# Fitting a minibinder to a histidine kinase domain

The target is a Peribacillus protein containing a signal transduction histidine kinase dimerisation/phosphoacceptor domain. Its helical site mixes leucines and isoleucines with scattered charges, which poses a chemical problem: how can a binder cover the oily surface without stranding charged groups away from water?

Target sequence: MIFVINAVILAVYFSLAEQKWRIKQELHYAQLEAMQSRSGREALYLVHDLKTPLTAIEGLNSLISLKVDDSKIKEYCQRISASIHSVSDMISEILYDDKNIGAV

Starting minibinder, 86 residues: SDAFRERLEESRRRLKQLLKKAIEGGVPPIVIIIIKLAIDAVELALDNPDAFNEAEEARIDSELTVIENALESPVDRAIQLIENNS

Predicted starting complex, target first:
């Protein structure tokens, strides 16, 4: 469990860093710093927007667990719930780090 | 109901297409994980579509709509950002 959570956290961090790096690979982008800053803010909004679908998935998963009388399905619902909470924590960490890094 | 089962199957198809699009578009792994969680929940509901009453089916339809809209827009925007800056 802990190793999976840490691996997911690292993968998200490196994906965001790689995306920023790719934006900077364009050697002719120097005069478009304002557009790159705008693109960076749009990436942050994408992460922030992920809470809404997580809440809806949690609602759906909870209803399935309540209504389906099958122990295997209830076990799968428990695993999905744990994953939802792990992802929610990762979103919170990403947004906190961006507040500490983002000046604009 | 038969309409509800079709709605769940439609949602599964849309989310699987979105997953493929997201993977091929190179979106951040956290987005891929969330899409997979949505698919897993839909597939669990499909295993027992008769467990839900009419009000619960309407609630699930609403939750699926929220999930589909909320995931499709970020994936499309992320792909556009990657394409525009590549």
């Amino acid at each position: 469990m802990i190793f999976v959570i840490n691996a997911v956290i690292l993968a998200v961090y490196f994906s965001l860093a790689e995306q920023k790096w790719r934006i900077k690979q364009e050697l002719h982008y120097a005069q478009l710093e304002a557009m790159q800053s705008r693109s960076g803010r749009e990436a942050l909004y994408l992460v922030h927007d992920l809470k809404t679908p997580l809440t809806a998935i949690e609602g759906l998963n909870s209803l399935i667990s309540l209504k389906v009388d099958d122990s295997k399905i209830k076990e799968y619902c428990q695993r999905i719930s744990a994953s939802i909470h792990s992802v929610s924590d990762m979103i919170s960490e990403i947004l906190y780090d961006d507040k500490n890094i983002g000046a604009v | 109901s038969d309409a509800f089962r079709e709605r769940l199957e439609e949602s599964r198809r849309r989310l699987k297409q979105l997953l493929k699009k997201a993977i091929e578009g190179g979106v951040p792994p956290i987005v891929i994980i969330i899409i997979k969680l949505a698919i897993d929940a839909v597939e669990l509901a499909l295993d027992n579509p008769d467990a839900f009453n009419e009000a619960e089916e309407a609630r699930i339809d609403s939750e699926l709509t929220v999930i589909e809209n909320a995931l499709e827009s970020p994936v499309d925007r992320a792909i556009q950002l990657i394409e525009n800056n590549s």

All structures and binding effects here are computed rather than measured, and may be mistaken. Each round makes substitutions in the current lead, the best design so far. Residues belong to the binder unless labelled as the target's.

## Helix 2 and its neighbours

Problem 1. P28→S/L44→I/L81→I alters a loop proline with no steady contact, L44 against target I64, I73, Y76 and I80, and L81 against target E42. How is this variant predicted to bind?

Solution. About as well as the start, which remains the current lead. I44 keeps target I64 and Y76, while I81 adds target Y45. Both positions seem to tolerate a reshaped hydrophobic side chain.

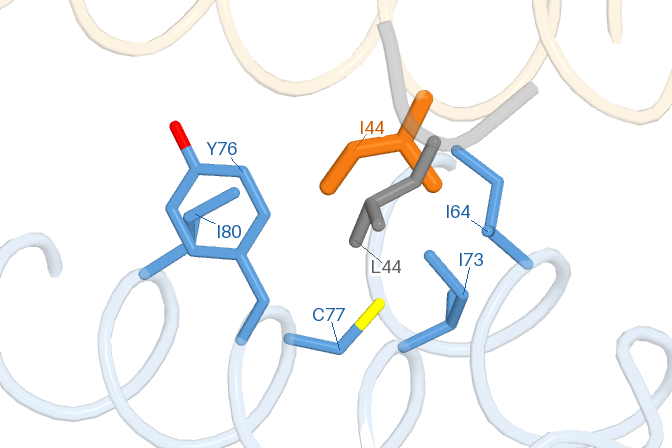
L44→I near target I64, Y76 and I80, with the old side chain gray, the new one orange and target residues blue. Dashes in these pictures mark polar contacts in a single prediction; the discussion ignores those that don't recur across predictions.

Problem 2. Loop residue F52 lies against target L63, I64 and K67. On helix 3, E56 touches target L63 and forms a salt bridge with target K67. Does F52→M/E56→Y cost any binding?

Solution. Yes, much predicted binding is lost. M52 only grazes the target, and Y56 keeps its neighbours but cannot pair charges. Either change could be responsible.

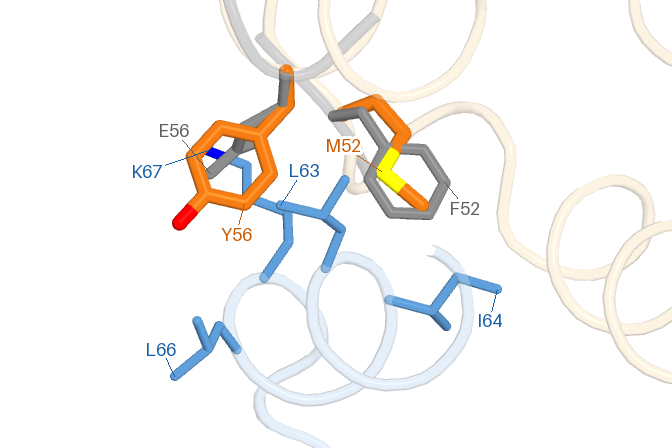
F52→M/E56→Y near target L63, I64 and K67, with the old binder laid onto the new pose.

Problem 3. On helix 2, I34 meets target L50, L54 and V87, and L37 meets target S83 and I84. On helix 3, P74 brushes target L46, D49 and L50. Judge I34→H/L37→A/P74→Q: does binding drop?

Solution. Yes, predicted binding drops steeply. No reliable pose emerges, so contacts cannot explain why, though polar histidine may suit that oily patch poorly.

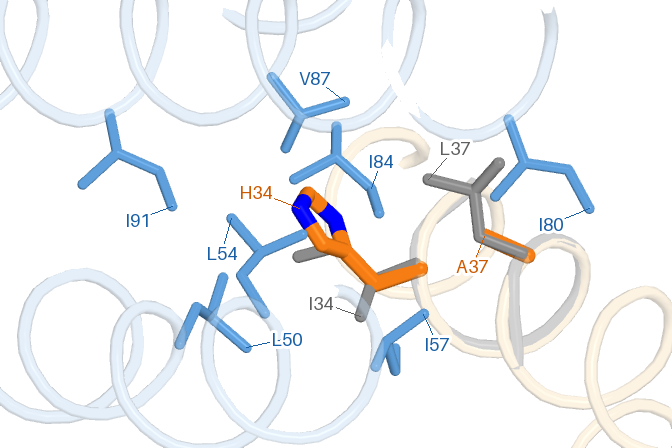
I34→H/L37→A near target L50, L54 and I84, with the variant laid onto the earlier pose.

Problem 4. Early in helix 2, I30 touches target V87, M90 and I91, and V31 touches target L50. On helix 3, E63 meets target A56. Would I30→L/V31→I/E63→Y be a gain or a loss?

Solution. A predicted gain, and all three substitutions enter the current lead. L30 contacts target L50 and V87, I31 stays on target L50, and Y63 spreads over target A56, G59 and L60. Better hydrophobic coverage is plausible, but no single substitution can take the credit.

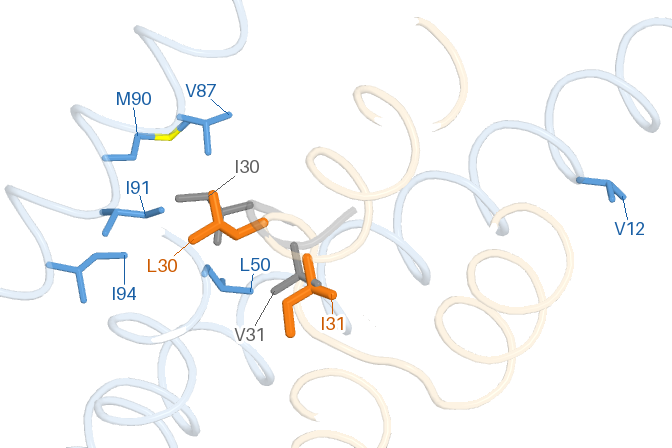
I30→L/V31→I near target L50, V87, M90 and I91.

## Along helix 3

Problem 5. K20→Q/E56→D/L81→M changes a helix 1 residue with no steady contact, the partner of target K67, and a leucine against target E42 and A43. Describe its binding relative to the current lead.

Solution. Predicted binding is about equal, so nothing is carried forward. The shorter D56 still forms the salt bridge, and M81 keeps the leucine's contacts, which probably explains the tie.

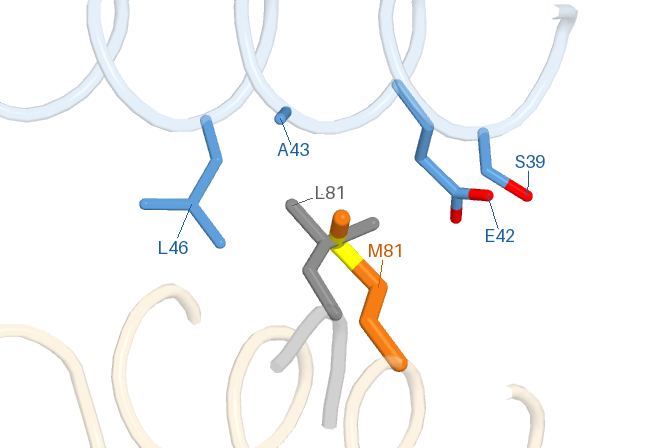
L81→M near target E42, A43 and L46.

Problem 6. A38 on helix 2 faces target I57, while E56 meets target L63 and K67. Does A38→V/E56→Y cost us anything?

Solution. Yes, the predicted cost is large. V38 still touches target I57, but Y56 gives up the salt bridge. Rounds 2 and 6 together suggest that the charge matters, although valine may also crowd position 38.

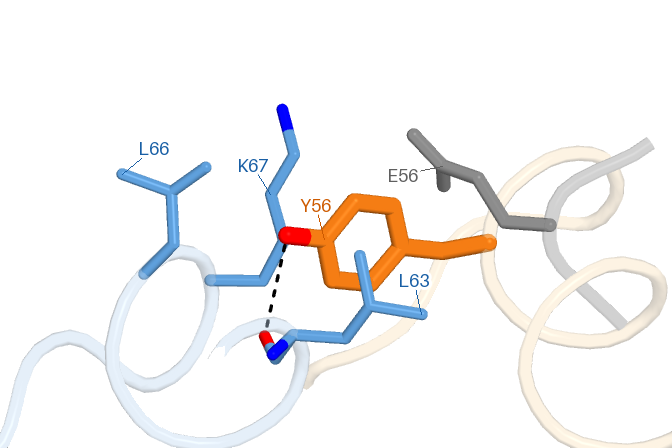
E56→Y near target L63, L66 and K67.

Problem 7. F4 on helix 1 has no steady target contact, and E56 pairs with target K67. Judge F4→G/E56→D: does binding drop?

Solution. No, it holds roughly steady in the prediction, and the current lead stays. D56 loses target L63 but retains the salt bridge, suggesting that charge matters more than length here.

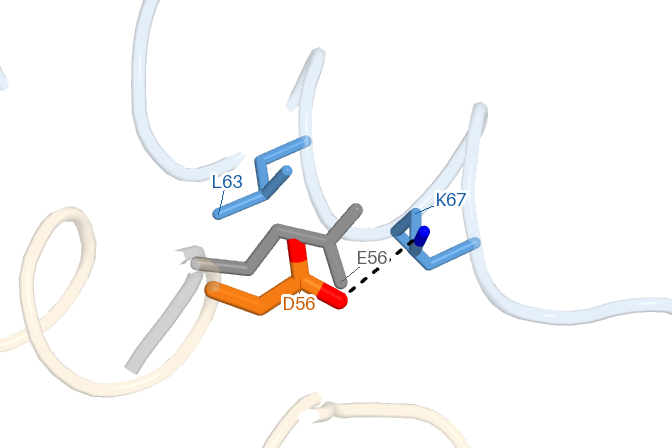
E56→D near target L63 and K67.

## The middle of helix 2

Problem 8. I34 now touches target L50 and V87, D40 touches target I80, and N85 on helix 3 hydrogen-bonds to target S39. Is I34→V/D40→R/N85→Q a gain or a loss?

Solution. Neither one, as modelled, so the current lead stands. V34 meets target L50 and L54, R40 skims target I80, and Q85 has no steady partner. Valine apparently suffices, and the hydrogen bond seems dispensable.

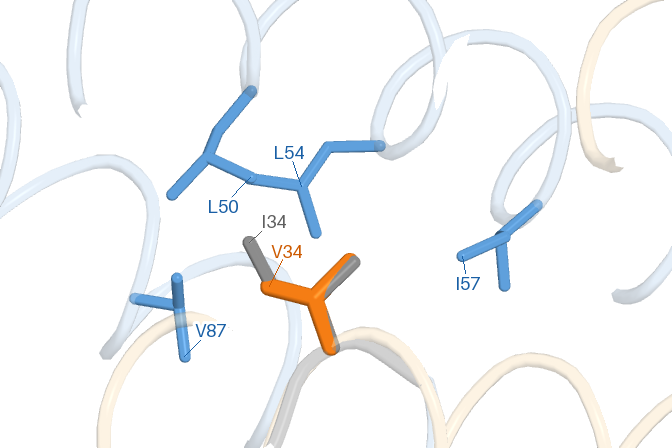
I34→V near target L50, L54 and V87, with the old binder laid onto the new pose.

Problem 9. I34 rests on target L50 and V87, L37 on target S83 and I84, and Y63 on target A56, G59 and L60. Describe how I34→V/L37→E/Y63→F binds.

Solution. It is predicted to bind much as the current lead does, and is not kept. V34 again meets target L50 and L54, and F63 preserves the ring's contacts. E37 loses target I84 but hydrogen-bonds to target S83, perhaps a fair exchange.

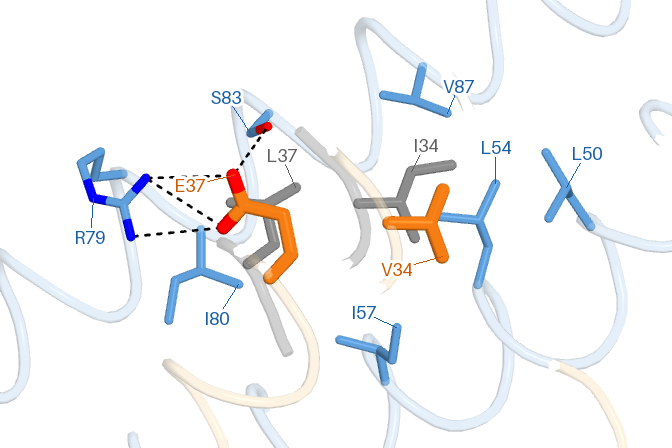
I34→V/L37→E near target L50, L54 and S83.

Problem 10. I34 and Y63 sit as before, and A45 on helix 2 touches target I64. Does I34→F/A45→L/Y63→T cost any binding?

Solution. Yes, predicted binding falls sharply. F34 adds target L54 and I91, L45 adds target L60, and T63 loses target G59. Nearby, A41 parts from target L60, so the bulkier residues may disturb how helix 2 sits. Touching more residues need not mean fitting better.

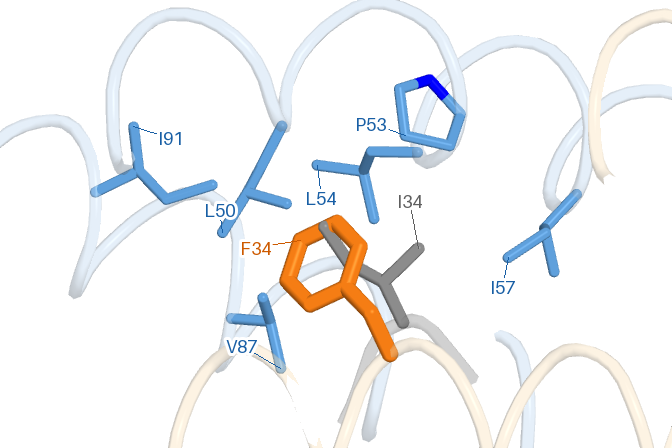
I34→F near target L50, L54, V87 and I91.

Problem 11. A38 faces target I57, and F52 covers target L63, I64 and K67. Judge A38→E/F52→V: does binding drop?

Solution. Yes, the computed drop is large. E38 sets a charge against oily target I57, and V52 makes no steady contact. Both the cost of stripping water from a carboxylate and the missing ring are plausible causes.

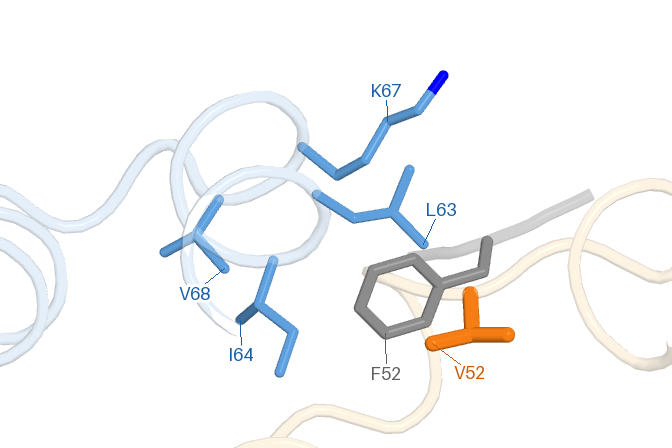
F52→V near target L63, I64 and K67.

## Across both contact helices

Problem 12. Q17 on helix 1 has no steady partner. On helix 3, R59 touches target L63 and V66 touches target A56. Would Q17→R/R59→E/V66→T be a gain or a loss?

Solution. Neither is predicted, and the current lead stays. E59 and T66 keep the same neighbours, threonine perhaps because its shape resembles valine's.

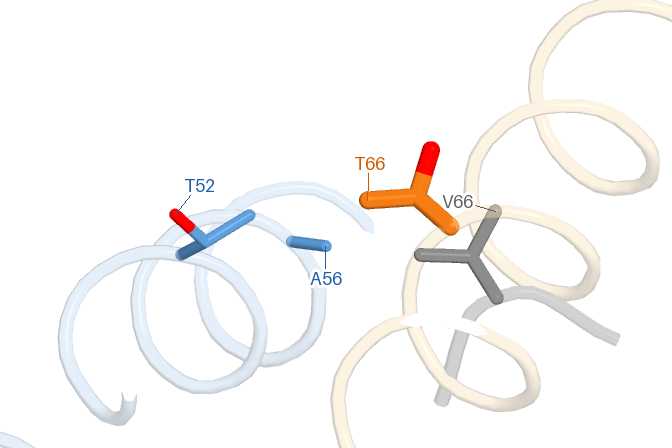
V66→T near target T52 and A56.

Problem 13. R59 lies against target L63, and P74, further along helix 3, against target L50. Describe the binding of R59→E/P74→A.

Solution. It is predicted to bind more tightly and becomes the current lead. E59 only brushes target L63, and A74 target L46 and L50, so contacts do not explain the gain. Replacing proline may relieve helix strain. Round 12 also points toward position 74, without isolating it.

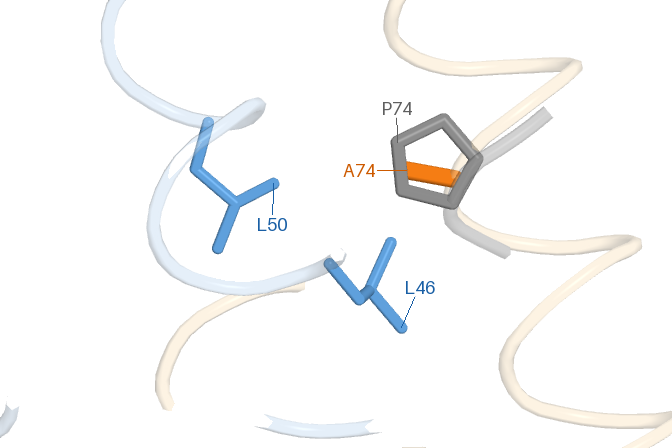
P74→A near target L46 and L50.

Problem 14. L37 contacts target S83 and I84, and Y63 covers target A56, G59 and L60. Does L37→E/Y63→E cost us anything?

Solution. No appreciable cost is predicted, and the current lead remains. E37 again hydrogen-bonds to target S83, while E63 touches only target G59. The ring seems inessential, hinting that positions 30 and 31 mattered in round 4.

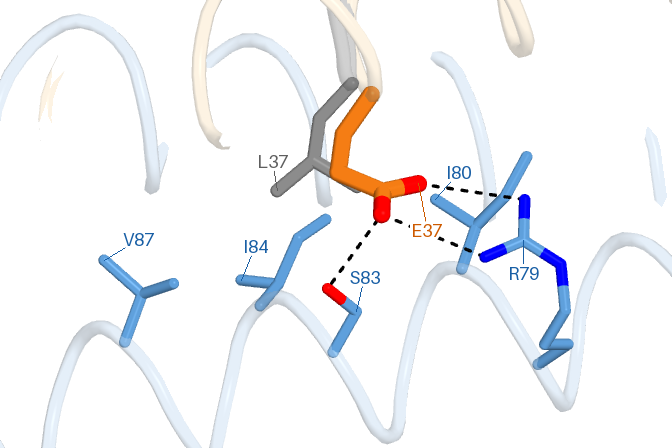
L37→E near target R79, S83 and I84.

Problem 15. L37 meets target S83 and I84, L44 meets target I64, Y76 and I80, and A78 on helix 3 grazes target L46. Judge L37→Y/L44→K/A78→L: does binding drop?

Solution. Yes, predicted binding plunges. Y37 adds target I80 and L78 settles on target L46, but K44 loses target I80. A charge in this hydrophobic patch is a likely liability, though added bulk elsewhere may contribute.

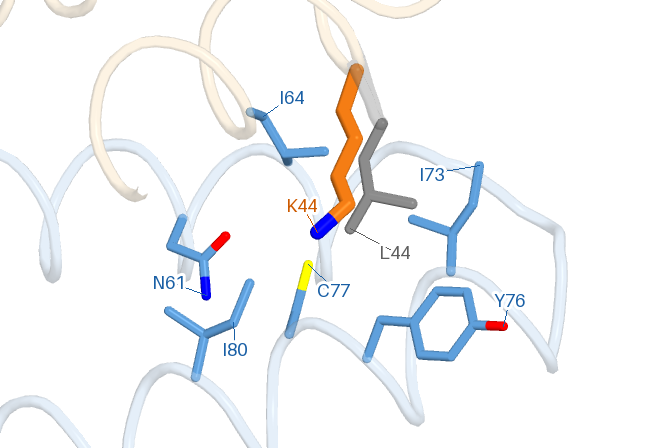
L44→K near target I64, Y76 and I80.

Problem 16. On helix 3, I67 rests against target A56 and I57, and A78 skims target L46. Is I67→V/A78→Q a gain or a loss?

Solution. A predicted loss. V67 keeps its partners and Q78 reaches target L46, but R77 loses that residue and L81 leaves target E42 and A43. Valine may fill less space, or glutamine may displace the helix end.

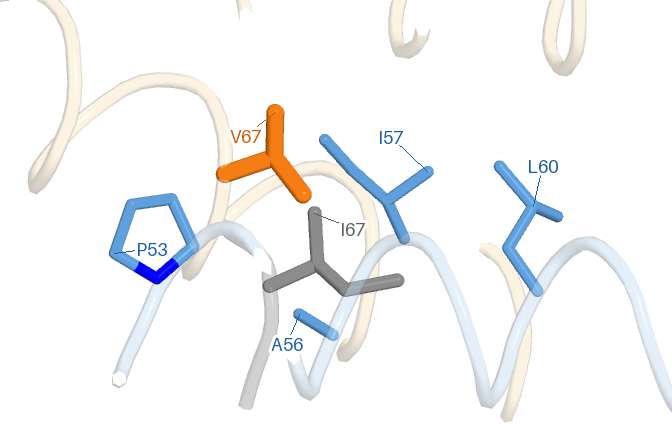
I67→V near target A56, I57 and L60.

Problem 17. E59 lightly touches target L63, and A74 does likewise with target L46 and L50. Describe how E59→L/A74→V binds.

Solution. It is predicted to bind about as the current lead does, and is not adopted. L59 remains marginal, while V74 sits against target L50. This fits the idea that removing proline matters more than having alanine.

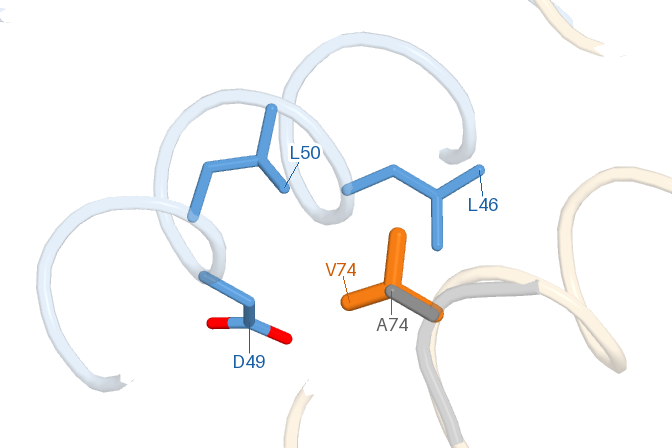
A74→V near target L46, D49 and L50.

Problem 18. L37 touches target S83 and I84, E56 pairs with target K67, and L81 meets target E42 and A43. Does L37→Y/E56→A/L81→P cost any binding?

Solution. Yes, a great deal in the prediction. A56 loses the salt bridge, and P81 loses contact and may distort helix 3. Y37 hydrogen-bonds to target Q19 and L30 reaches target I23 and E26, suggesting a rearranged complex. These effects cannot be separated.

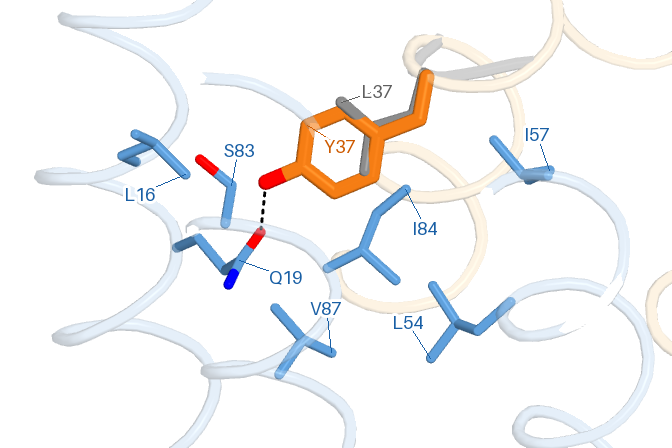
L37→Y near target Q19, I57 and I84, with the old binder laid onto the new pose.

## The whole interface

The best design comes from round 13. It carries I30→L/V31→I/R59→E/E63→Y/P74→A and is predicted to bind far better than the start.

Final sequence: SDAFRERLEESRRRLKQLLKKAIEGGVPPLIIIIIKLAIDAVELALDNPDAFNEAEEAEIDSYLTVIENALESAVDRAIQLIENNS

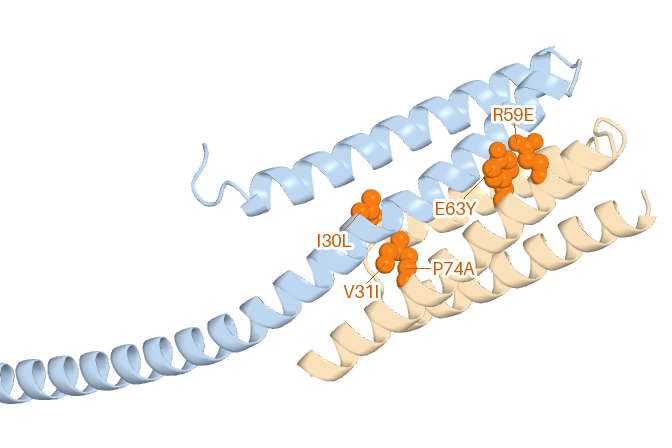
The final complex, with the target pale blue, the binder pale orange and side chains that differ from the start as orange spheres.

The predictions favor a hydrophobic face of well-matched sizes. On helix 2, L30, I31 and I34 gather around target L50, L44 meets target I64, Y76 and I80, and small alanines occupy positions 38, 41 and 45. On helix 3, I60, I67 and L71 cover the target helix from P53 to L63. The predictions also favor aromatic F52, an acid at 56 to pair with target K67, and alanine or valine over proline at 74. Positions 59 and 63 accept varied chemistry, and 37 accepts leucine or glutamate.

Although every loss involves several substitutions, the predictions argue against rings at 34 or 37, larger residues at 38 or 45, charge at 38 or 44, a neutral residue at 56, proline at 81, and valine at 67 combined with glutamine at 78.